A site lined with leucine, valine and phenylalanine, yet interspersed with arginines and other polar groups, poses a double problem: a binder must cover nonpolar surface while paying for every polar group it takes out of water. Here the site belongs to a DUF1439 domain-containing protein from Pseudomonadota, and the binder is a 63-residue minibinder with two helices. All structures and outcomes below are computed predictions, not measurements.

Target sequence: MHRRSLLNHLTAACALASLPGLAQAQAQPRWTVPLEQLQERVAQRFPLRYPVQGMLDLTVHTPQLAALPAANRLSAAMAVDAAGQALRRAHSGQLVVEFALRYEPSDRTVRAHQLRLARLQFPTLQPAVVELLNVYGPALAQQSLMEVVLHQVKPQELALLDGLGLQPGPLVVTERGVTVEMVPAAPVRSPG

Starting binder sequence: SPTIKERQDRAAKAIFKALREVDEEIEREGASKELRAKREEIEAIGIAMQALLHVANHVFNNA

Co-folded model of the target and the binder:
Amino acid sequence: MHRRSLLNHLTAACALASLPGLAQAQAQPRWTVPLEQLQERVAQRFPLRYPVQGMLDLTVHTPQLAALPAANRLSAAMAVDAAGQALRRAHSGQLVVEFALRYEPSDRTVRAHQLRLARLQFPTLQPAVVELLNVYGPALAQQSLMEVVLHQVKPQELALLDGLGLQPGPLVVTERGVTVEMVPAAPVRSPG
Amino acid sequence: SPTIKERQDRAAKAIFKALREVDEEIEREGASKELRAKREEIEAIGIAMQALLHVANHVFNNA
């Protein structure tokens, strides 16, 4: 059962590999993924439901993404519903997280990393509590929970990029979306 | 040996333990305004932590 998955990522990778930057100028190829496309791609993975040990049922709803170009980060605002026997009542609230983006060559993933809880509104907690969650949450869950895989580059996309000797380079957040420069994929002679 | 899921489960146990301790205090002393607020705050912290951990864990499992 195939899903037409990831046309957006194929589009980004294929467009970057065969893109107007290679045809239009002598500069390195560059591609902008509009924030609307990122929003649509993220939306396909939501809502997320999580039964916590039979005691708590969570639903995390589709995030609303926003760009924070001055910080080179994105933000995601998510509604959360919670119910279950651990709770005295059902809860509805919001979290807002911020994160940077990076490409991990070893497993060919685009990741959200350096996640930070920017806001929590279940009843409104004091800023000091939010800061404690930012300090203790990652420490309790180890470093691997500080990074979230947003996309896995498909083998077909990889074959195309390898054929052109390219891989994704730095990811830059702009008000319109994320710009990706394609760089040589050969063993890195450090850019100098 | 501990997986991301096992760490998520450990965090859940810590929150449920804290809720049980508040409930035991409520049973002994009655449901004061302070104890109700304390329980509400622990619930909110637990929900936020589990939601963050679940998003991270779910995405890894789909990669």

Each variant makes one edit to the binder and is compared with the best design so far, from which it is built.

## Variant 1: Ala48Ser

The predicted outcome of Ala48Ser is essentially no change in engagement of the target. Either side chain rests against target Leu120 from helix 2, suggesting room for a hydroxyl but no reward for it. Binder Gln8 and Leu52 lose some packing without evident cost. Alanine stays.

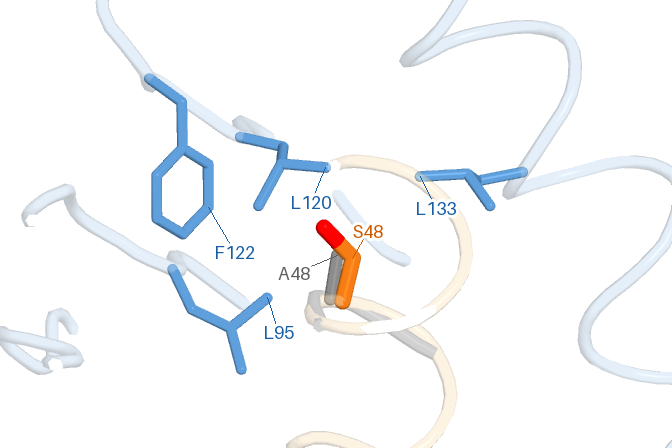
Ala48Ser, with the old side chain in gray, the new one in orange, and target Leu95, Leu120, Phe122 and Leu133 in blue. These views use one predicted model apiece and draw its polar contacts as dashes; some don't hold up in repeat predictions, and the text doesn't count them.

## Variant 2: Asp23Gly

The Asp23Gly variant's predicted affinity sinks below that of the starting design. Asp23, on helix 1, forms a salt bridge with target Arg88. Glycine removes the charge and tends to destabilize helices. Either could explain the loss, but the variant cannot be placed reliably on the target. Aspartate stays.

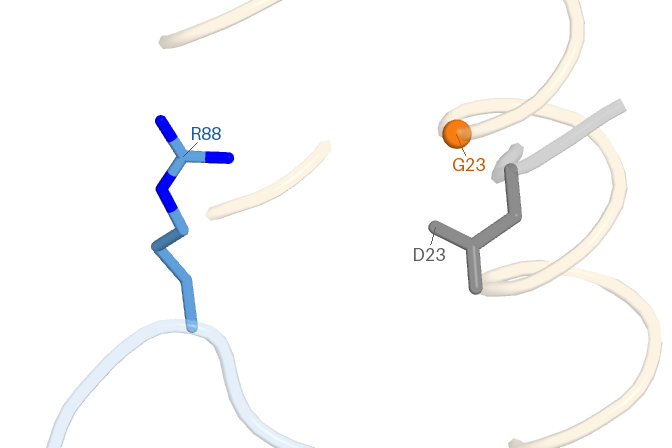
Asp23Gly, shown with target Arg88.

## Variant 3: Arg7Ile

Arg7Ile is expected to leave binding about as it is. Arginine, early in helix 1, lies against target Gln142, whereas isoleucine only grazes target Leu140 and Ser144. The arginine contact appears to contribute little, and the edit is set aside.

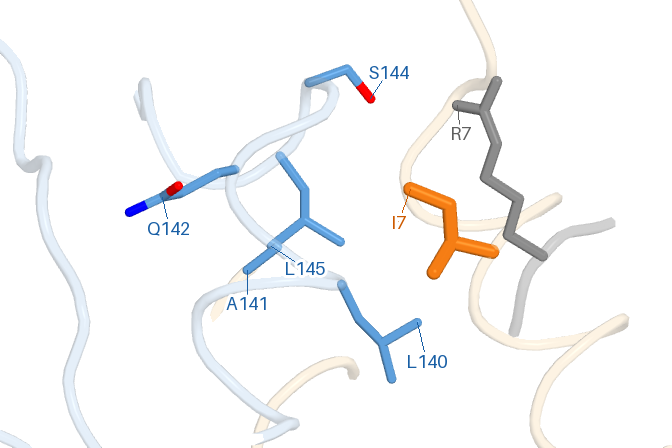
Arg7Ile, shown with target Leu140, Gln142, Ser144 and Leu145.

## Variant 4: Gln50Leu

For Gln50Leu, computed binding is stronger. Gln50, on helix 2, sits against target Tyr50 and Val52 and hydrogen-bonds to that tyrosine. Leucine keeps both packing contacts and gives up the bond. Elsewhere, binder Asp9 loses its backbone hydrogen bond to target Gln53, and binder Ile47 leaves target Leu58.

A hydrogen bond does not always repay the cost of stripping water from an amide, so a hydrocarbon of similar size plausibly suits these aromatic and aliphatic neighbors better. Leu50 is carried forward.

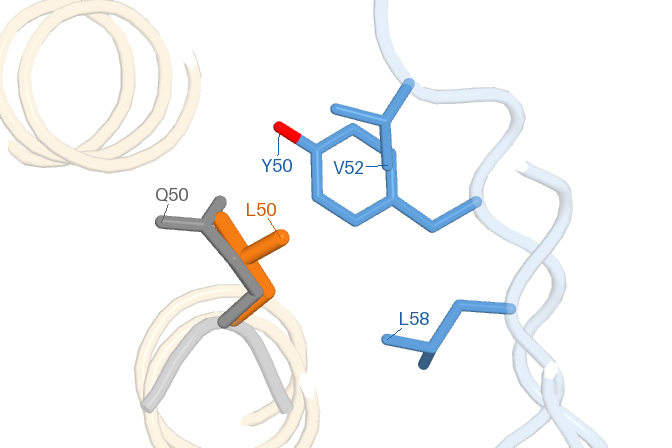
Gln50Leu, shown with target Tyr50, Val52 and Leu58.

## Variant 5: Phe16Ala

Phe16Ala makes for a far worse predicted binder. From helix 1, the phenyl ring covers a largely nonpolar patch formed by target Val52, Gln53, Met55, Leu56 and Ala86. With alanine, no dependable bound arrangement emerges. A methyl group cannot span such a patch, which suggests that the ring is an anchor. Phenylalanine stays.

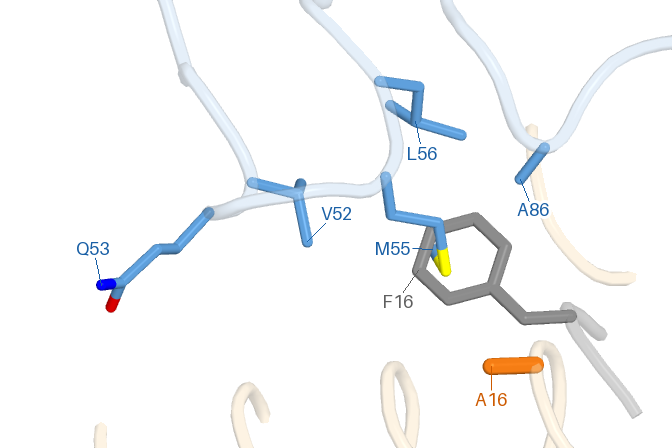
Phe16Ala, shown with target Val52, Gln53, Met55, Leu56 and Ala86.

## Variant 6: Arg7Ile

Made alongside Leu50, Arg7Ile leaves the modelled interaction about as strong as before. Here arginine hydrogen-bonds to the backbone of target Gln142 and leans on target Gln143, while isoleucine finds no consistent partner. Even that hydrogen bond seems dispensable. The edit is not kept.

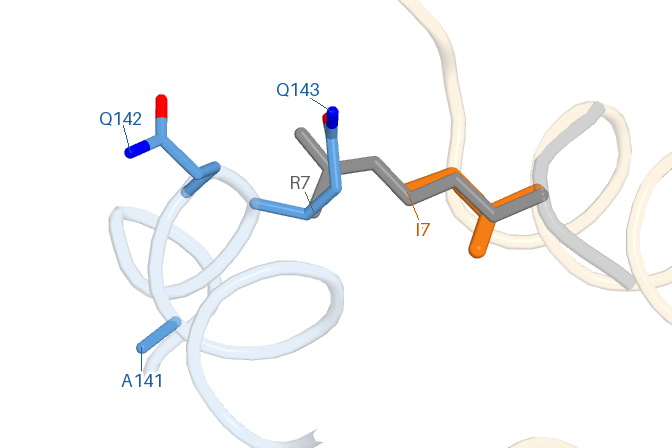
Arg7Ile, shown with target Ala141, Gln142 and Gln143.

## Variant 7: Asp9Glu

Asp9Glu brings no appreciable change in predicted engagement. Both acids merely brush target Gln53 from helix 1, so the added methylene reaches nothing new. Contacts gained elsewhere, including a hydrogen bond from binder Glu40 to target Thr124, yield no net benefit. Aspartate stays.

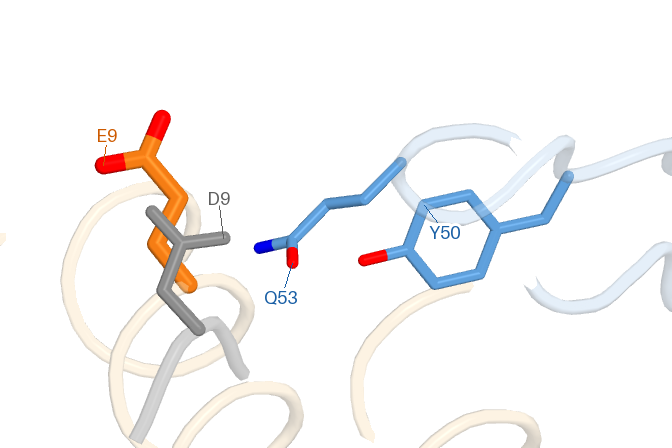
Asp9Glu, shown with target Tyr50 and Gln53.

## Variant 8: Phe16Gln

The Phe16Gln variant's computed affinity falls below that of the best design so far. Of the patch under the ring, glutamine holds only target Met55. Binder Ile15 also comes against that methionine, but binder Leu50 loses target Val52. Together with the alanine result, this points to a need for broad nonpolar coverage. Phenylalanine stays.

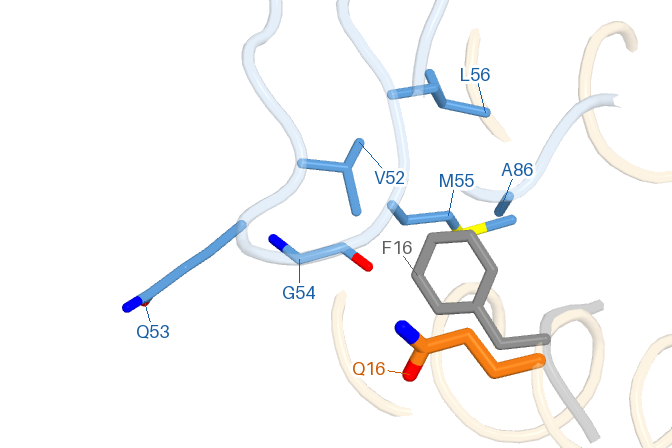
Phe16Gln, shown with target Val52, Gln53, Met55, Leu56 and Ala86.

## Variant 9: Ala44Val

Ala44Val is expected to improve binding. Alanine, on helix 2, meets target Phe122 and Leu125; valine keeps both and extends to target Leu120. Its extra methyl groups probably fill spare room in this hydrophobic cluster. Nearby, binder Glu40 gains target Leu125 and binder Ile47 regains target Leu58, while binder Glu43 loses its packing against target His91. Val44 is carried forward.

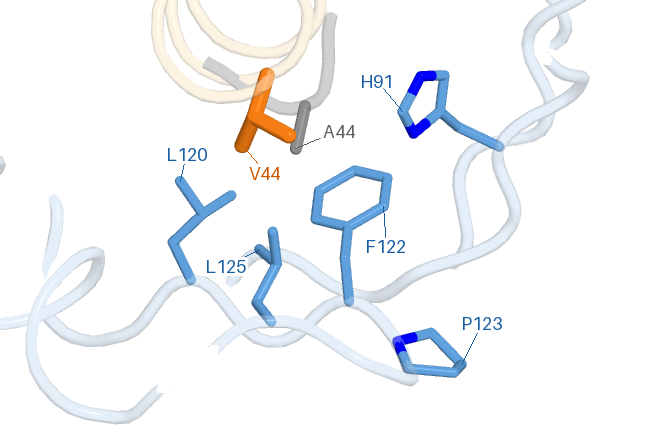
Ala44Val, shown with target His91, Leu120, Phe122 and Leu125.

## Variant 10: Glu41Ala

For Glu41Ala, predicted binding is stronger. Glutamate on helix 2 lies against target Val129 with no salt bridge to the target, and alanine contacts target Leu132 instead. The likely benefit is the removal of a charge from a nonpolar surface, perhaps helped by alanine's preference for helices. Ala41 joins Val44 and Leu50.

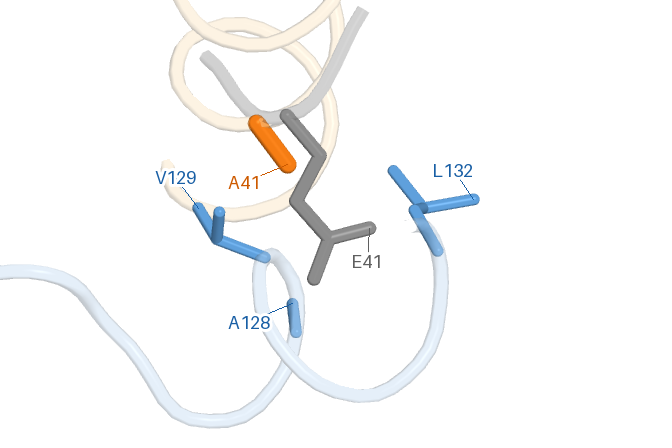
Glu41Ala, shown with target Ala128, Val129 and Leu132.

## Variant 11: Lys13Asp

Lys13Asp makes for an essentially unchanged binder in the prediction. Lysine on helix 1 skims target Gln53, whereas aspartate hydrogen-bonds to it. The new bond may simply replace one made with water. Lysine stays.

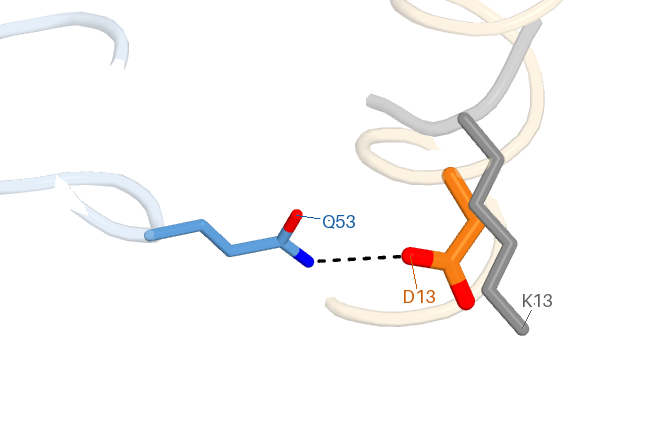
Lys13Asp, shown with target Gln53.

## Variant 12: Leu53Lys

Leu53Lys leaves the computed strength of the interaction largely alone. Leucine on helix 2 hardly reaches target Gln143; lysine lies along target Ser144 and hydrogen-bonds to its backbone. The cost of immobilizing a long, flexible side chain may cancel that gain. Leucine stays.

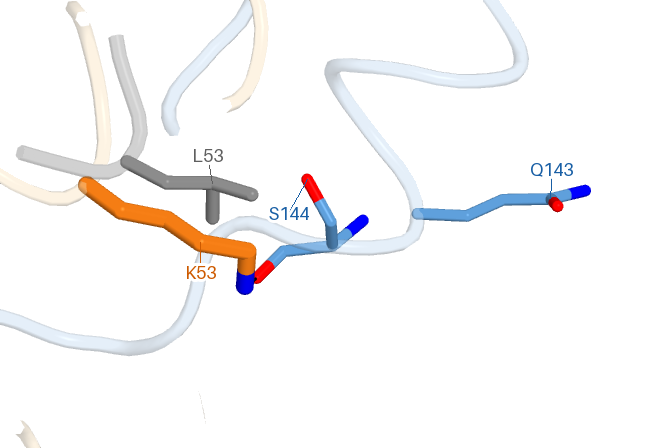
Leu53Lys, shown with target Gln143 and Ser144.

## Variant 13: Ala51Leu

The predicted outcome of Ala51Leu is a loss of engagement. Alanine on helix 2 faces target Val80, and leucine reaches target Leu58 and Val60 as well. Neighboring binder residues also gain contacts, although binder Gln8 loses its packing against target Tyr50. More contact need not mean a better fit: the larger side chain may crowd the site and shift the helix. Alanine stays.

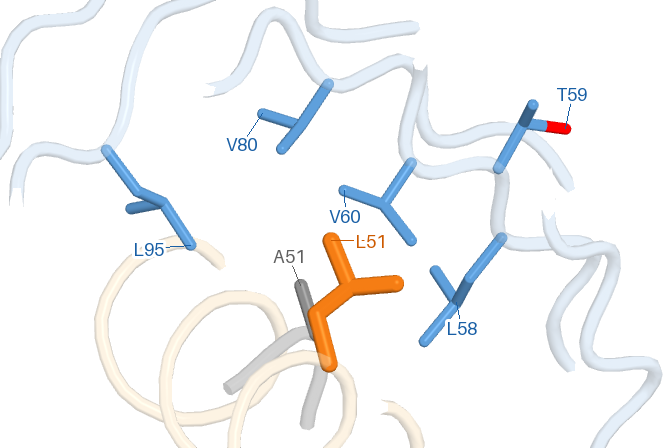
Ala51Leu, shown with target Leu58, Val60, Val80 and Leu95.

## Variant 14: Arg7Ile

With Ala41 and Val44 now present, the Arg7Ile variant's predicted affinity stays about level with the best design so far. Arginine here rests on target Met146, and isoleucine has no lasting contact. Arginine's changing partners suggest a loosely held, peripheral position. The edit is set aside.

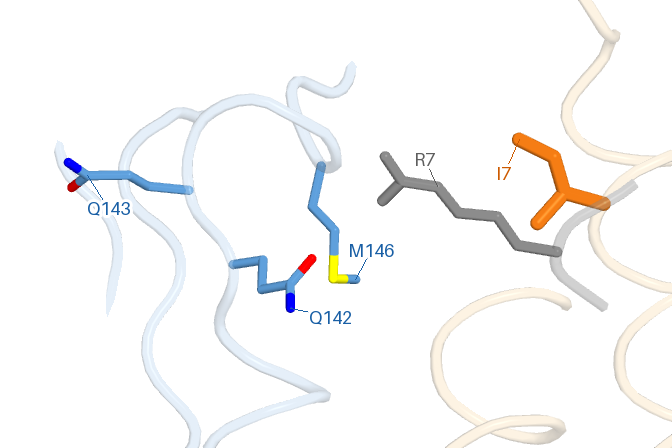
Arg7Ile, shown with target Gln142, Gln143 and Met146.

## Variant 15: Ala51Asp

Ala51Asp is expected to weaken binding. Like leucine, aspartate extends beyond target Val80 to target Leu58 and Val60. Since a nonpolar and a charged replacement both lose, size is the simplest shared explanation; burying a carboxylate probably adds its own penalty. Alanine stays.

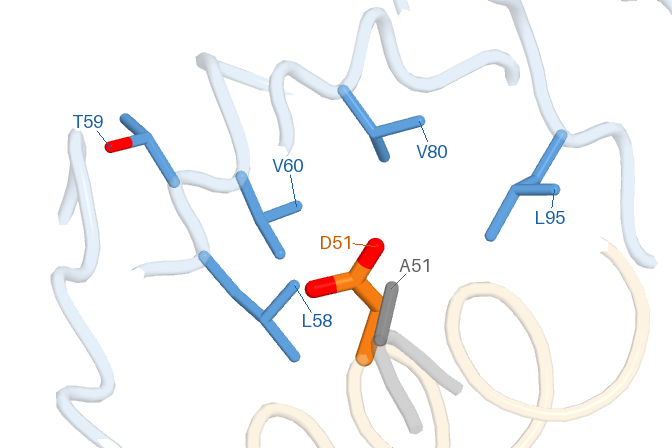
Ala51Asp, shown with target Leu58, Val60, Val80 and Leu95.

## Variant 16: His54Tyr

For His54Tyr, modelled binding holds steady. Both rings project from helix 2 onto target Leu48 and Tyr50, and both residues hydrogen-bond to the backbone of target Arg49. Tyrosine adds packing against that arginine but appears to do much the same job. Histidine stays.

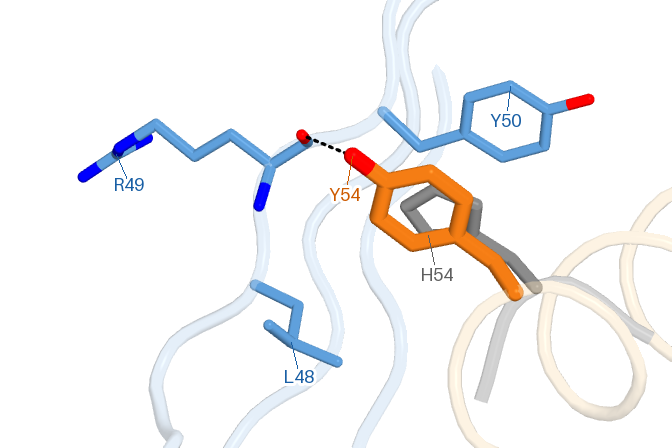
His54Tyr, shown with target Leu48, Arg49 and Tyr50.

## Variant 17: Phe60Gln

Phe60Gln makes for a better predicted binder. Near the end of helix 2, phenylalanine lies on target Val148 and Leu150. Glutamine instead sits against target Val149, in the same strand, and hydrogen-bonds to its backbone, which a phenyl ring cannot do.

That bond may explain the gain, though the surroundings shift too: binder Ile4 and Ala56 reach target Val148, binder Leu53 reaches target Met146, and binder Leu52 leaves target Leu95. Gln60 is carried forward.

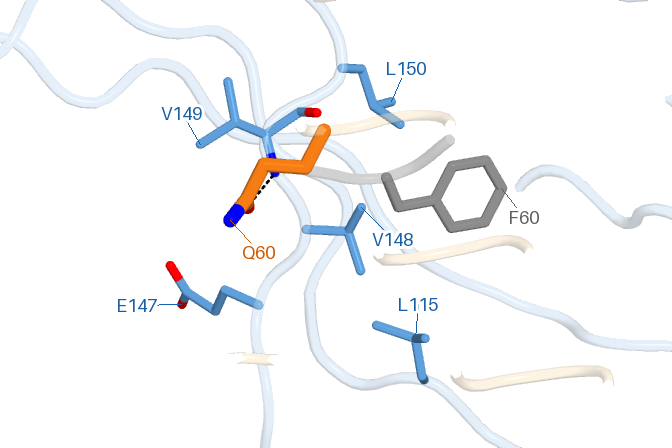
Phe60Gln, shown with target Glu147, Val148, Val149 and Leu150.

## What the target favors

The best design overall combines Glu41Ala, Ala44Val, Gln50Leu and Phe60Gln. It is predicted to bind far better than the start, and its interface is modelled with confidence.

Final binder sequence: SPTIKERQDRAAKAIFKALREVDEEIEREGASKELRAKREAIEVIGIAMLALLHVANHVQNNA

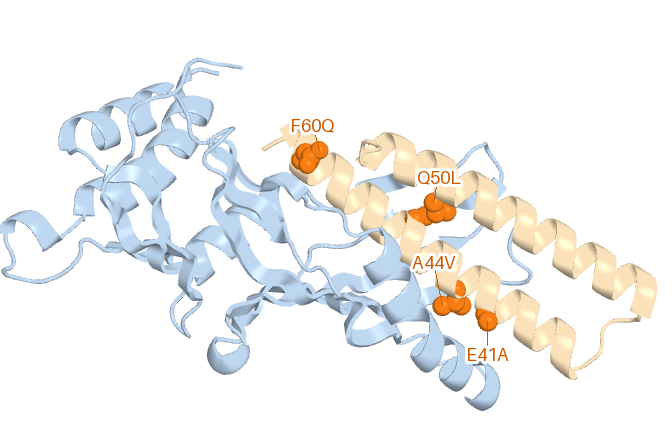
The final complex, with the target in pale blue, the binder in pale orange, and side chains that differ from the start as orange spheres.

The predictions favor a mostly nonpolar face on helix 2, sized to each position. On the binder, that means valine at 44 against target Leu120, Phe122 and Leu125, leucine at 50 against target Tyr50, and alanine at 41 and 51, facing target Leu132 and Val80 respectively. Binder Ile45, Ile47 and Val55 extend this face, though no variant tests them. On helix 1, the broad ring of Phe16 appears to carry much of the interface.

Polar side chains are favored in particular places: an acid at binder position 23 opposite target Arg88, and glutamine at 60 against the backbone of target Val149. Either histidine or tyrosine serves at binder position 54, and the edits tried at 7, 9, 13, 48 and 53 make little difference. The predictions argue against giving up the ring at 16, putting glycine at 23, keeping glutamate at 41 or enlarging alanine at 51, and against assuming that an added contact or hydrogen bond is a gain in itself.